Q: How can a binder cover exposed hydrophobic side chains while also satisfying the polar backbone beside them? That is the problem at this site, a patch of loops and helices on bacterial cytidine deaminase.

The target sequence is: MTSHPPSDQPSDQPSDQTPDAASLDIELIDVARSARERAYAPYSKFKMGAAVRTYDDEIIPGALIENVSLGLAMCAERVALFGTVTTGHRPVRLALVSPRTSGELTHPCGACLQVALELGGPTVEVIVVDPDGESATSTVGELLPCGPHRS

The starting minibinder, 68 residues long, is: FDIKKFARELHQWALDEADRTKYRFFGPHHRHIAEAILDYLLDNADKYSEEDFLFLVFDAARIILYFN

Co-folded model of the target and the binder:
């Protein structure tokens, strides 16, 4: 019935009604952290956990699975990403909880980013978190713009 | 033939080659995991046939180089 245009008044809108990225990611990070506790890392003891939120708001966990045959090992991110296929929904956000590597926040490897790109495109958000809660946010497109070794 | 010495040298060569190219699809956390698996294999070599041990060592080296 109404055709009135939206108000053009100067903003007095509460900014707390628009969640920031950290608020949106609290649940996702908690799932990734819980998954990390279950990682199978008997060789390195370097436990990693991930969680992927899908377009319809499901959360799929994944944990690092090592294998003495290194080619059979599977990153936490890919365990979670593969799980989204069976739900029939696209990934939109990936969280990775991991110890730091050489003093830096641990980001997904190129293989995991390529899988995320395939399944959800370059807009998939990536949140990496260390055990103390320090984090960084990027997108797949920012982390894998051209793919390694393209010529 | 010293199979453990061979395994350490091959693995170290693979890691050095990955570092030399400066292209690391196989990130630093993967290096840590690969080193841990080699340490395990060296400590447990007696549990494997020579053939199986060499397979596992070559597999690790190949994976390090493949993602380079």
């Amino acid at each position: 019935m109404t055709s009135h245009p939206p108000s053009d008044q100067p903003s007095d809108q509460p900014s707390d009604q628009t969640p920031d990225a950290a608020s949106l990611d609290i649940e996702l990070i908690d799932v990734a952290r819980s998954a990390r506790e279950r990682a199978y890392a008997p060789y390195s003891k370097f436990k990693m956990g991930a969680a992927v939120r899908t377009y319809d708001d499901e959360i799929i966990p994944g944990a690092l699975i090592e294998n003495v045959s290194l080619g059979l090992a599977m990153c936490a991110e890919r365990v979670a990403l593969f799980g989204t296929v069976t739900t029939g929904h696209r990934p939109v956000r990936l969280a990775l909880v991991s110890p730091r590597t050489s003093g830096e926040l641990t980001h997904p490897c190129g293989a995991c980013l390529q899988v995320a790109l395939e399944l959800g495109g370059p807009t998939v958000e990536v949140i990496v978190v260390d055990p103390d809660g320090e984090s960084a946010t990027s997108t797949v497109g920012e982390l894998l713009p051209c793919g390694p070794h393209r010529s | 033939f010293d199979i453990k010495k061979f395994a350490r040298e091959l693995h170290q060569w693979a890691l050095d080659e990955a570092d030399r190219t400066k292209y690391r699809f196989f990130g630093p956390h993967h290096r840590h995991i690969a080193e841990a698996i080699l340490d395990y294999l060296l400590d447990n070599a007696d549990k494997y046939s020579e053939e199986d041990f060499l397979f596992l060592v070559f597999d690790a080296a190949r994976i390090i180089l493949y993602f380079n």

A: Every structure and outcome here is predicted; none comes from measurement.

Q: The binder's Phe55, in helix 3, only grazes target Ser69. Is Phe55→Ala harmful or helpful?

A: Neither, the predictions suggest. Alanine makes no lasting contact, so the ring probably adds little there. The starting design remains the current lead.

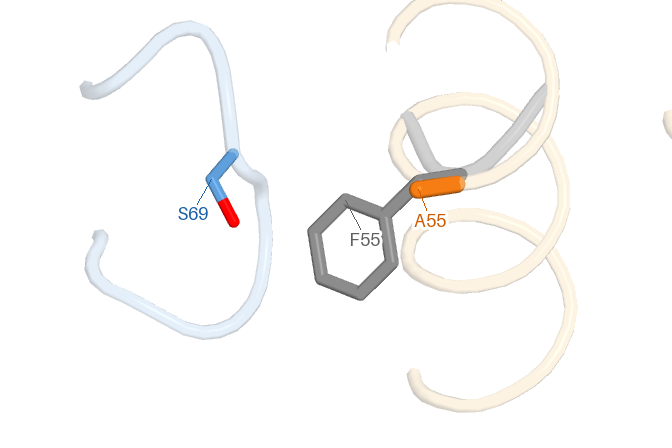
Phe55→Ala beside target Ser69, with the old side chain gray, the new one orange and target residues blue. In every panel, a dashed line is a polar contact in that particular model; only those that persist from model to model count as bonds in the text.

Q: His30, in binder helix 2, rests against target Cys75 and Cys109. Does His30→Ala raise, lower or preserve binding?

A: It preserves predicted binding. Both contacts disappear, which suggests they are dispensable. The mutation is not kept.

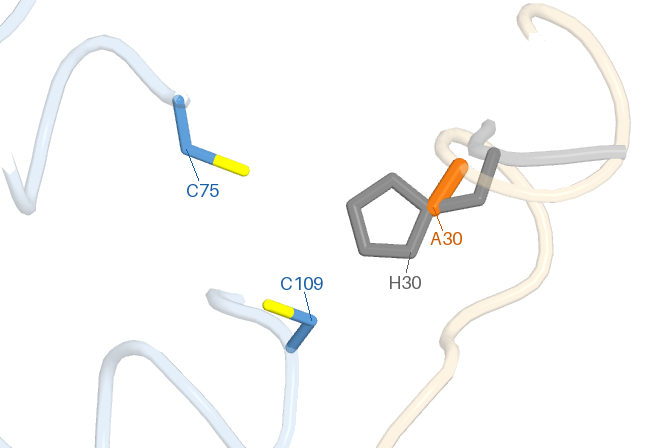
His30→Ala with target Cys75 and Cys109.

Q: Ile33, on the same helix, meets target Ser44 and Glu66. Is binding better with Ile33→Gly?

A: No, about the same as modelled. Glycine just brushes target Ser44, and binder Ile37 loses target Leu70. The current lead stands.

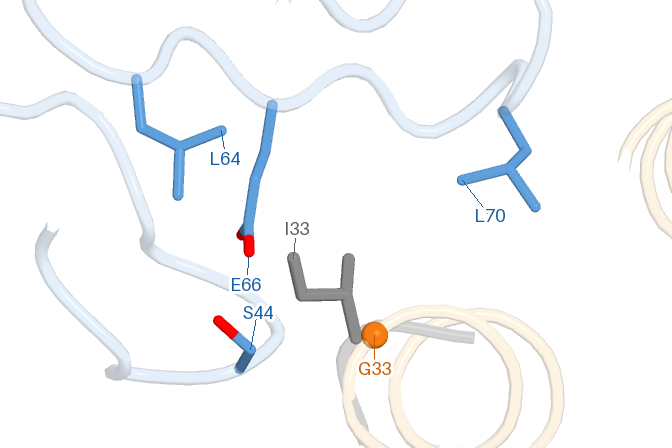
Ile33→Gly with target Ser44, Leu64, Glu66 and Leu70.

Q: Is Ile33→Gln, a polar replacement in that spot, harmful or helpful?

A: Apparently neither, so it is also left out. Glutamine skims target Ser44, Met48, Leu64 and Glu66, and binder Ile37 again loses target Leu70. With glycine tolerated too, this position seems to contribute little.

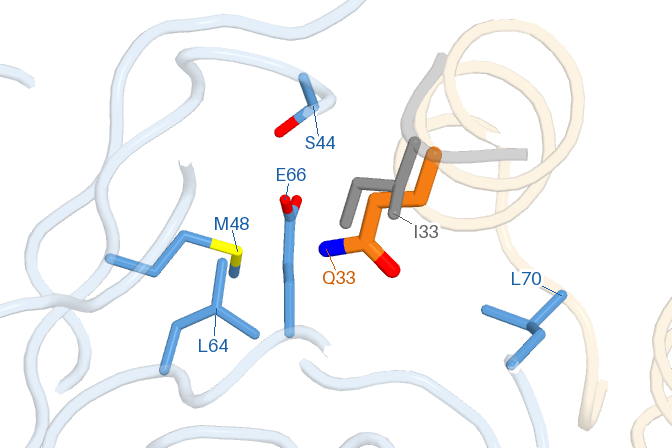
Ile33→Gln with target Ser44, Met48, Leu64, Glu66 and Leu70.

Q: Ala36, in helix 2, lies against target Tyr43 and Ser44. What does Ala36→Arg do to binding?

A: It preserves it in the prediction, and alanine stays. Arginine touches the same pair, perhaps fitting its flexible stem without finding a partner for its charge.

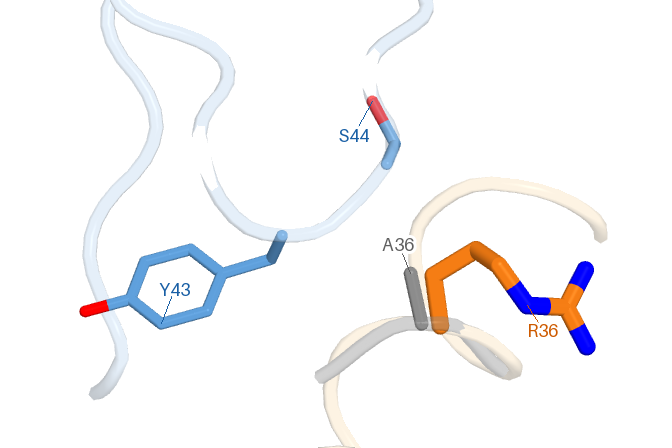
Ala36→Arg with target Tyr43 and Ser44.

Q: His29, earlier in that helix, nestles among target Phe46, Met48, Thr106 and Cys109. Does a candidate with His29→Ser + Ala36→Trp bind better?

A: No, it is predicted to be worse and is dropped. No reliable bound arrangement emerges, so its contacts are unknown. Serine may leave a cavity, or tryptophan may crowd the target loop, but neither mutation is tested alone.

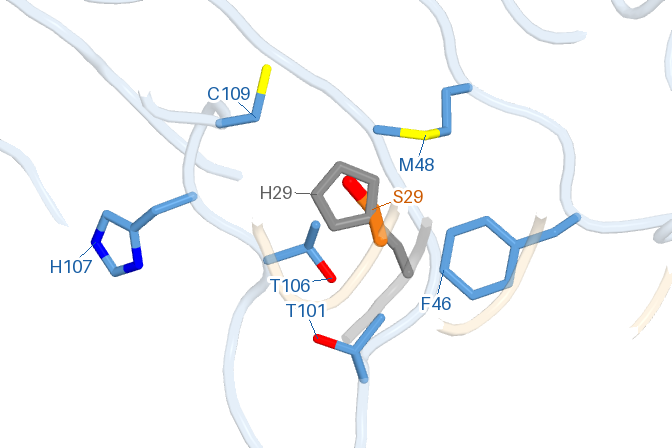
His29→Ser with target Phe46, Met48, Thr106 and Cys109.

Q: Ile63, in helix 3, sits against target Leu70 and Gly71. Is Ile63→Thr harmful or helpful?

A: Helpful, by prediction, and this candidate becomes the current lead. Threonine keeps both contacts and adds a hydrogen bond to the target's Gly71 backbone, although binder Ile37 loses target Leu70. Its methyl and hydroxyl groups probably suit a spot where a hydrophobic side chain adjoins exposed backbone.

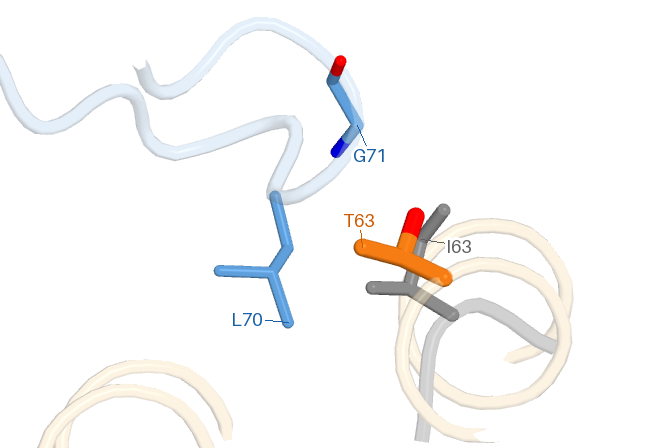
Ile63→Thr with target Leu70 and Gly71.

Q: Tyr40, in helix 2, spans target Tyr43 and Val68. Does Tyr40→Val raise, lower or preserve binding?

A: It lowers predicted binding, so tyrosine stays. Valine reaches only target Tyr43, probably being too short to bridge both. Binder Ala36 also loses that tyrosine, and binder Phe25 and His32 lose hydrogen bonds to the target backbone at Gly110 and Ser44, respectively.

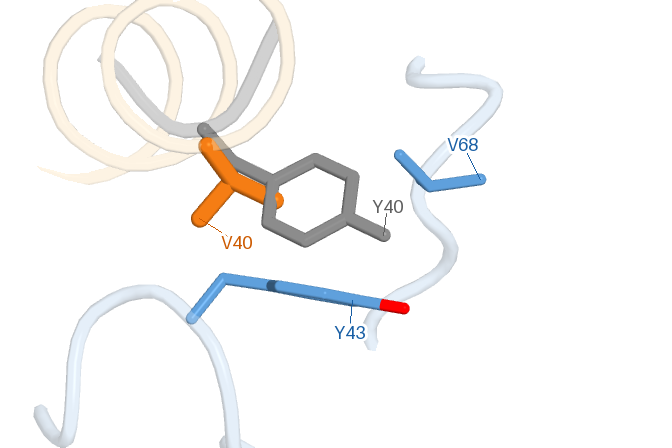
Tyr40→Val with target Tyr43 and Val68.

Q: His32, in helix 2, makes that bond to target Ser44 and leans on target Phe46. Is binding better with His32→Ile?

A: Yes, better as modelled, and Ile32 joins Thr63 in the current lead. Isoleucine gives up the hydrogen bond but stays against target Phe46, while binder Phe25 gains target Pro148. Nonpolar cover for the aromatic ring may be worth more than the lost bond.

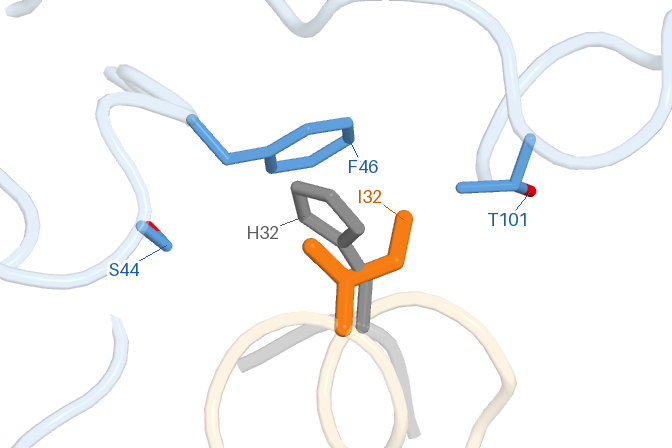
His32→Ile with target Ser44, Phe46 and Thr101.

Q: Asp59, in helix 3, hydrogen-bonds to target Ser69 and the backbone of target Leu70 and Gly71. Is Asp59→Tyr harmful or helpful?

A: Harmful, the predictions say, so aspartate stays. Tyrosine lies against target Ser69 and Gly71 without those bonds. Binder Thr63 and Phe25 lose their bonds to the target backbone too, though binder Leu41 gains target Val68. A compact carboxylate can accept hydrogen bonds from neighbouring donors, which a bulky ring probably cannot imitate.

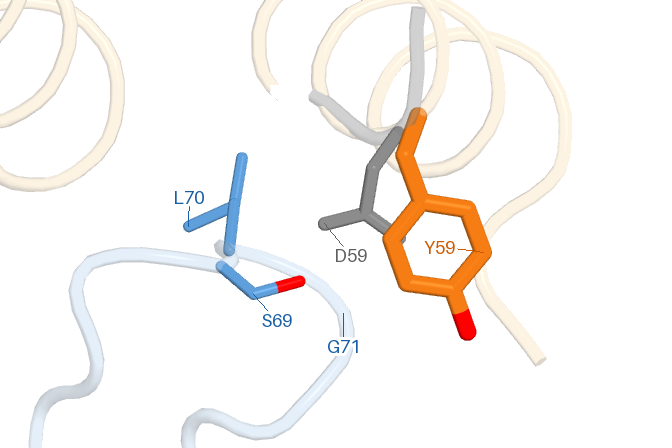
Asp59→Tyr with target Ser69, Leu70 and Gly71.

Q: In the current lead's helix 2, Ala36 touches target Tyr43 and Ser44, and Ile37 touches target Tyr43 and Leu70. What does Ala36→His + Ile37→Gln do to binding?

A: It sharply lowers computed binding, and the pair is discarded. Histidine bonds to the target backbone at Ser44 and glutamine at Val68, but neither covers target Tyr43 or Leu70. Binder Ile33 also shifts from target Leu64 and Glu66 to Ser44. The new bonds seem poor compensation for lost hydrophobic contact, although the blame cannot be divided between the mutations.

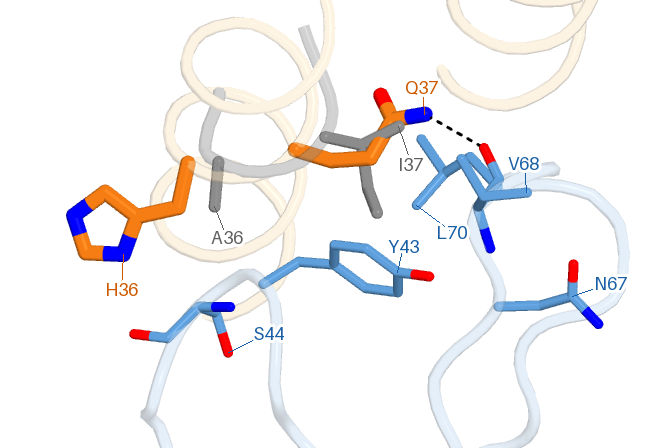
Ala36→His + Ile37→Gln with target Tyr43, Ser44, Val68 and Leu70.

Q: Binder Tyr40 still spans target Tyr43 and Val68. With Ile32 now present, is binding better with Tyr40→Val?

A: No, it is again predicted to be worse and is not kept. Valine loses target Val68, this time with no losses elsewhere, strengthening the inference that the ring's reach matters.

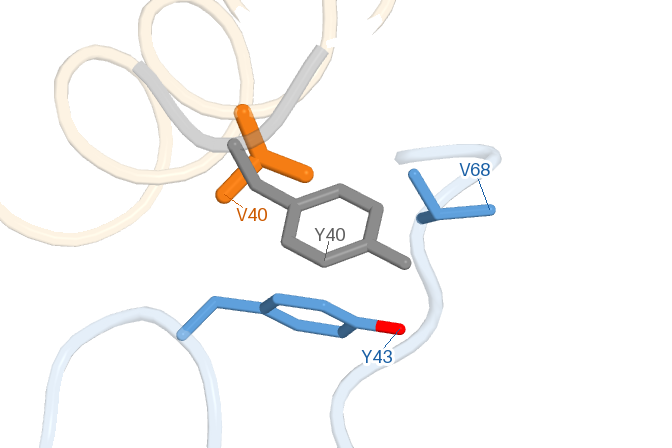
Tyr40→Val beside target Tyr43 and Val68.

Q: Pro28, early in helix 2, contacts target Thr101. Is Pro28→Asn harmful or helpful?

A: Neither, as computed, and proline stays. Asparagine keeps the contact, which evidently does not need a ring. Elsewhere, binder Leu41 gains target Val68 and binder Phe25 loses target Pro148.

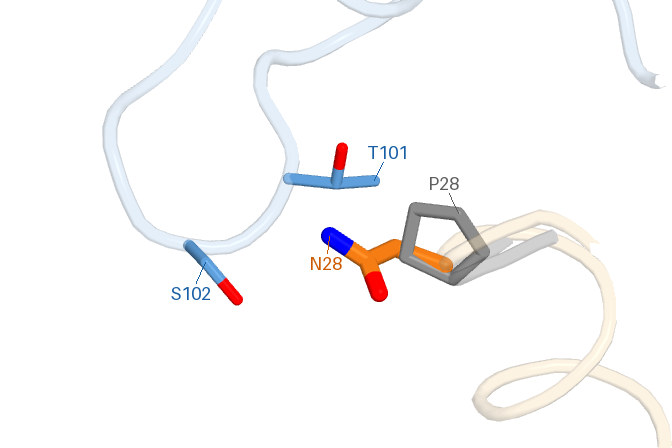
Pro28→Asn with target Thr101 and Ser102.

Q: Tyr40→Ala + Thr63→Ile replaces the ring over target Tyr43 and Val68 and the hydroxyl bonded to target Gly71. Does it raise, lower or preserve binding?

A: It greatly lowers predicted binding, leaving the current lead in place. Alanine retains only target Tyr43, and isoleucine touches target Leu70 and Gly71 without the bond. Binder Asp59 and Phe25 lose their bonds to target Ser69 and Gly110, respectively, while binder Arg24 gains one to the target's Cys146 backbone. Given the earlier single mutations, both changes probably contribute.

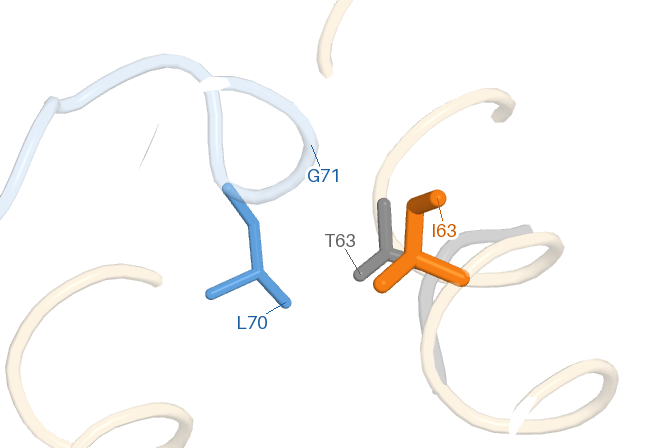
Thr63→Ile with target Leu70 and Gly71.

Q: Glu35, in helix 2, has no persistent contact with the target. Is binding better with Glu35→Asp?

A: Yes, better in the prediction, so Asp35 enters the current lead. The shorter acid makes no stable contact either, and the contacts do not explain the gain.

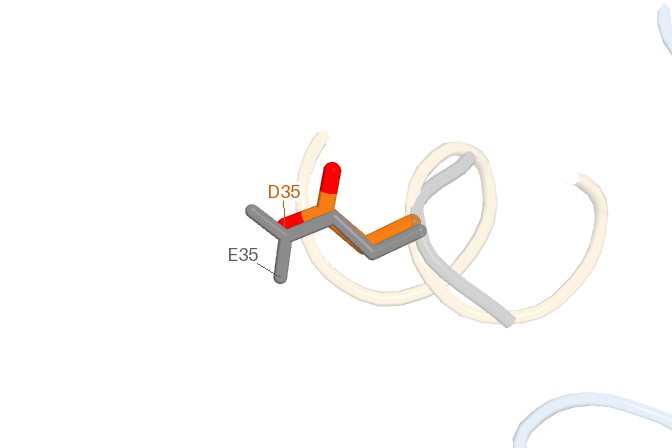
Glu35→Asp, with no target residue near enough to draw.

Q: Trp13, in binder helix 1, has no steady target partner, while Phe67, in the binder's tail, touches target Ala111. Is Trp13→Tyr + Phe67→Gly harmful or helpful?

A: Helpful, as modelled, and both are kept. Neither new residue holds a target contact, but binder Asn68 now settles against target Gly71 and bonds to the target backbone at Gly71 and Ala73. Glycine may free the tail to reach there, though neither mutation can be credited alone.

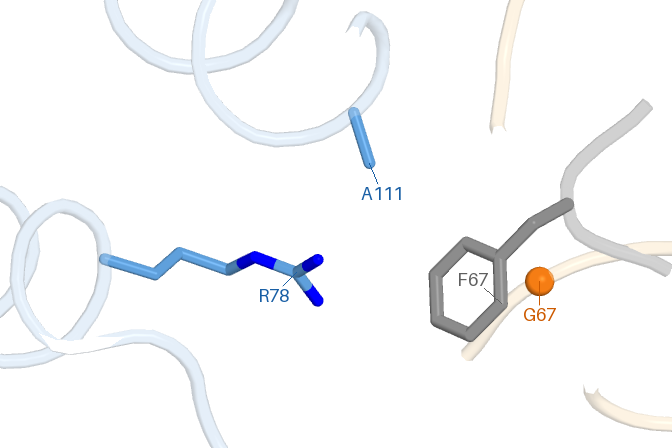
Phe67→Gly with target Arg78 and Ala111.

Q: Which candidate ranks highest overall?

A: The one carrying Trp13→Tyr + His32→Ile + Glu35→Asp + Ile63→Thr + Phe67→Gly. Its predicted binding is far better than the start's, and its interface is modelled with confidence.

Its sequence is: FDIKKFARELHQYALDEADRTKYRFFGPHHRIIADAILDYLLDNADKYSEEDFLFLVFDAARTILYGN

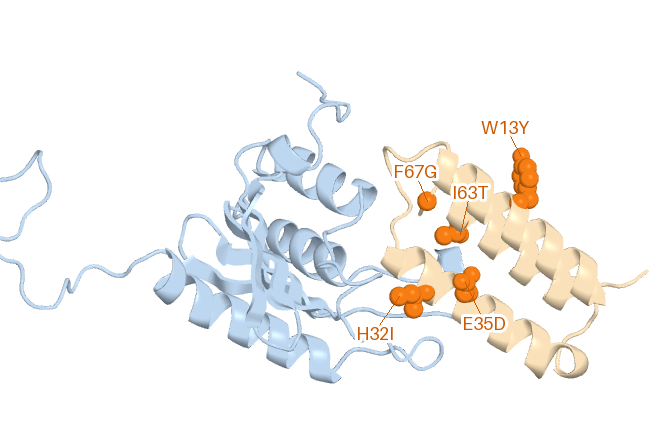
The whole complex, with the target pale blue, the binder pale orange and side chains that differ from the start as orange spheres.

Q: What does this target want from a binder?

A: The predictions favor compact hydrogen-bonding side chains facing the target's Ser69 to Ala73 stretch: binder Asp59, Thr63 and probably Asn68 on a flexible tail. They favor hydrophobic cover nearby, with binder Ile32 on target Phe46 and a large ring at binder position 40 across target Tyr43 and Val68. Binder His29 and a nonpolar Ile37 look worth keeping, though that evidence comes from paired mutations. Binder Asp35 is favored for no visible reason, while positions 28, 30, 33, 36 and 55 tolerate the single mutations tried.

They argue against shrinking binder Tyr40, putting a bulky ring in place of Asp59, or making positions 36 and 37 polar together. An added hydrogen bond seems most useful here when the residue making it also keeps its packing.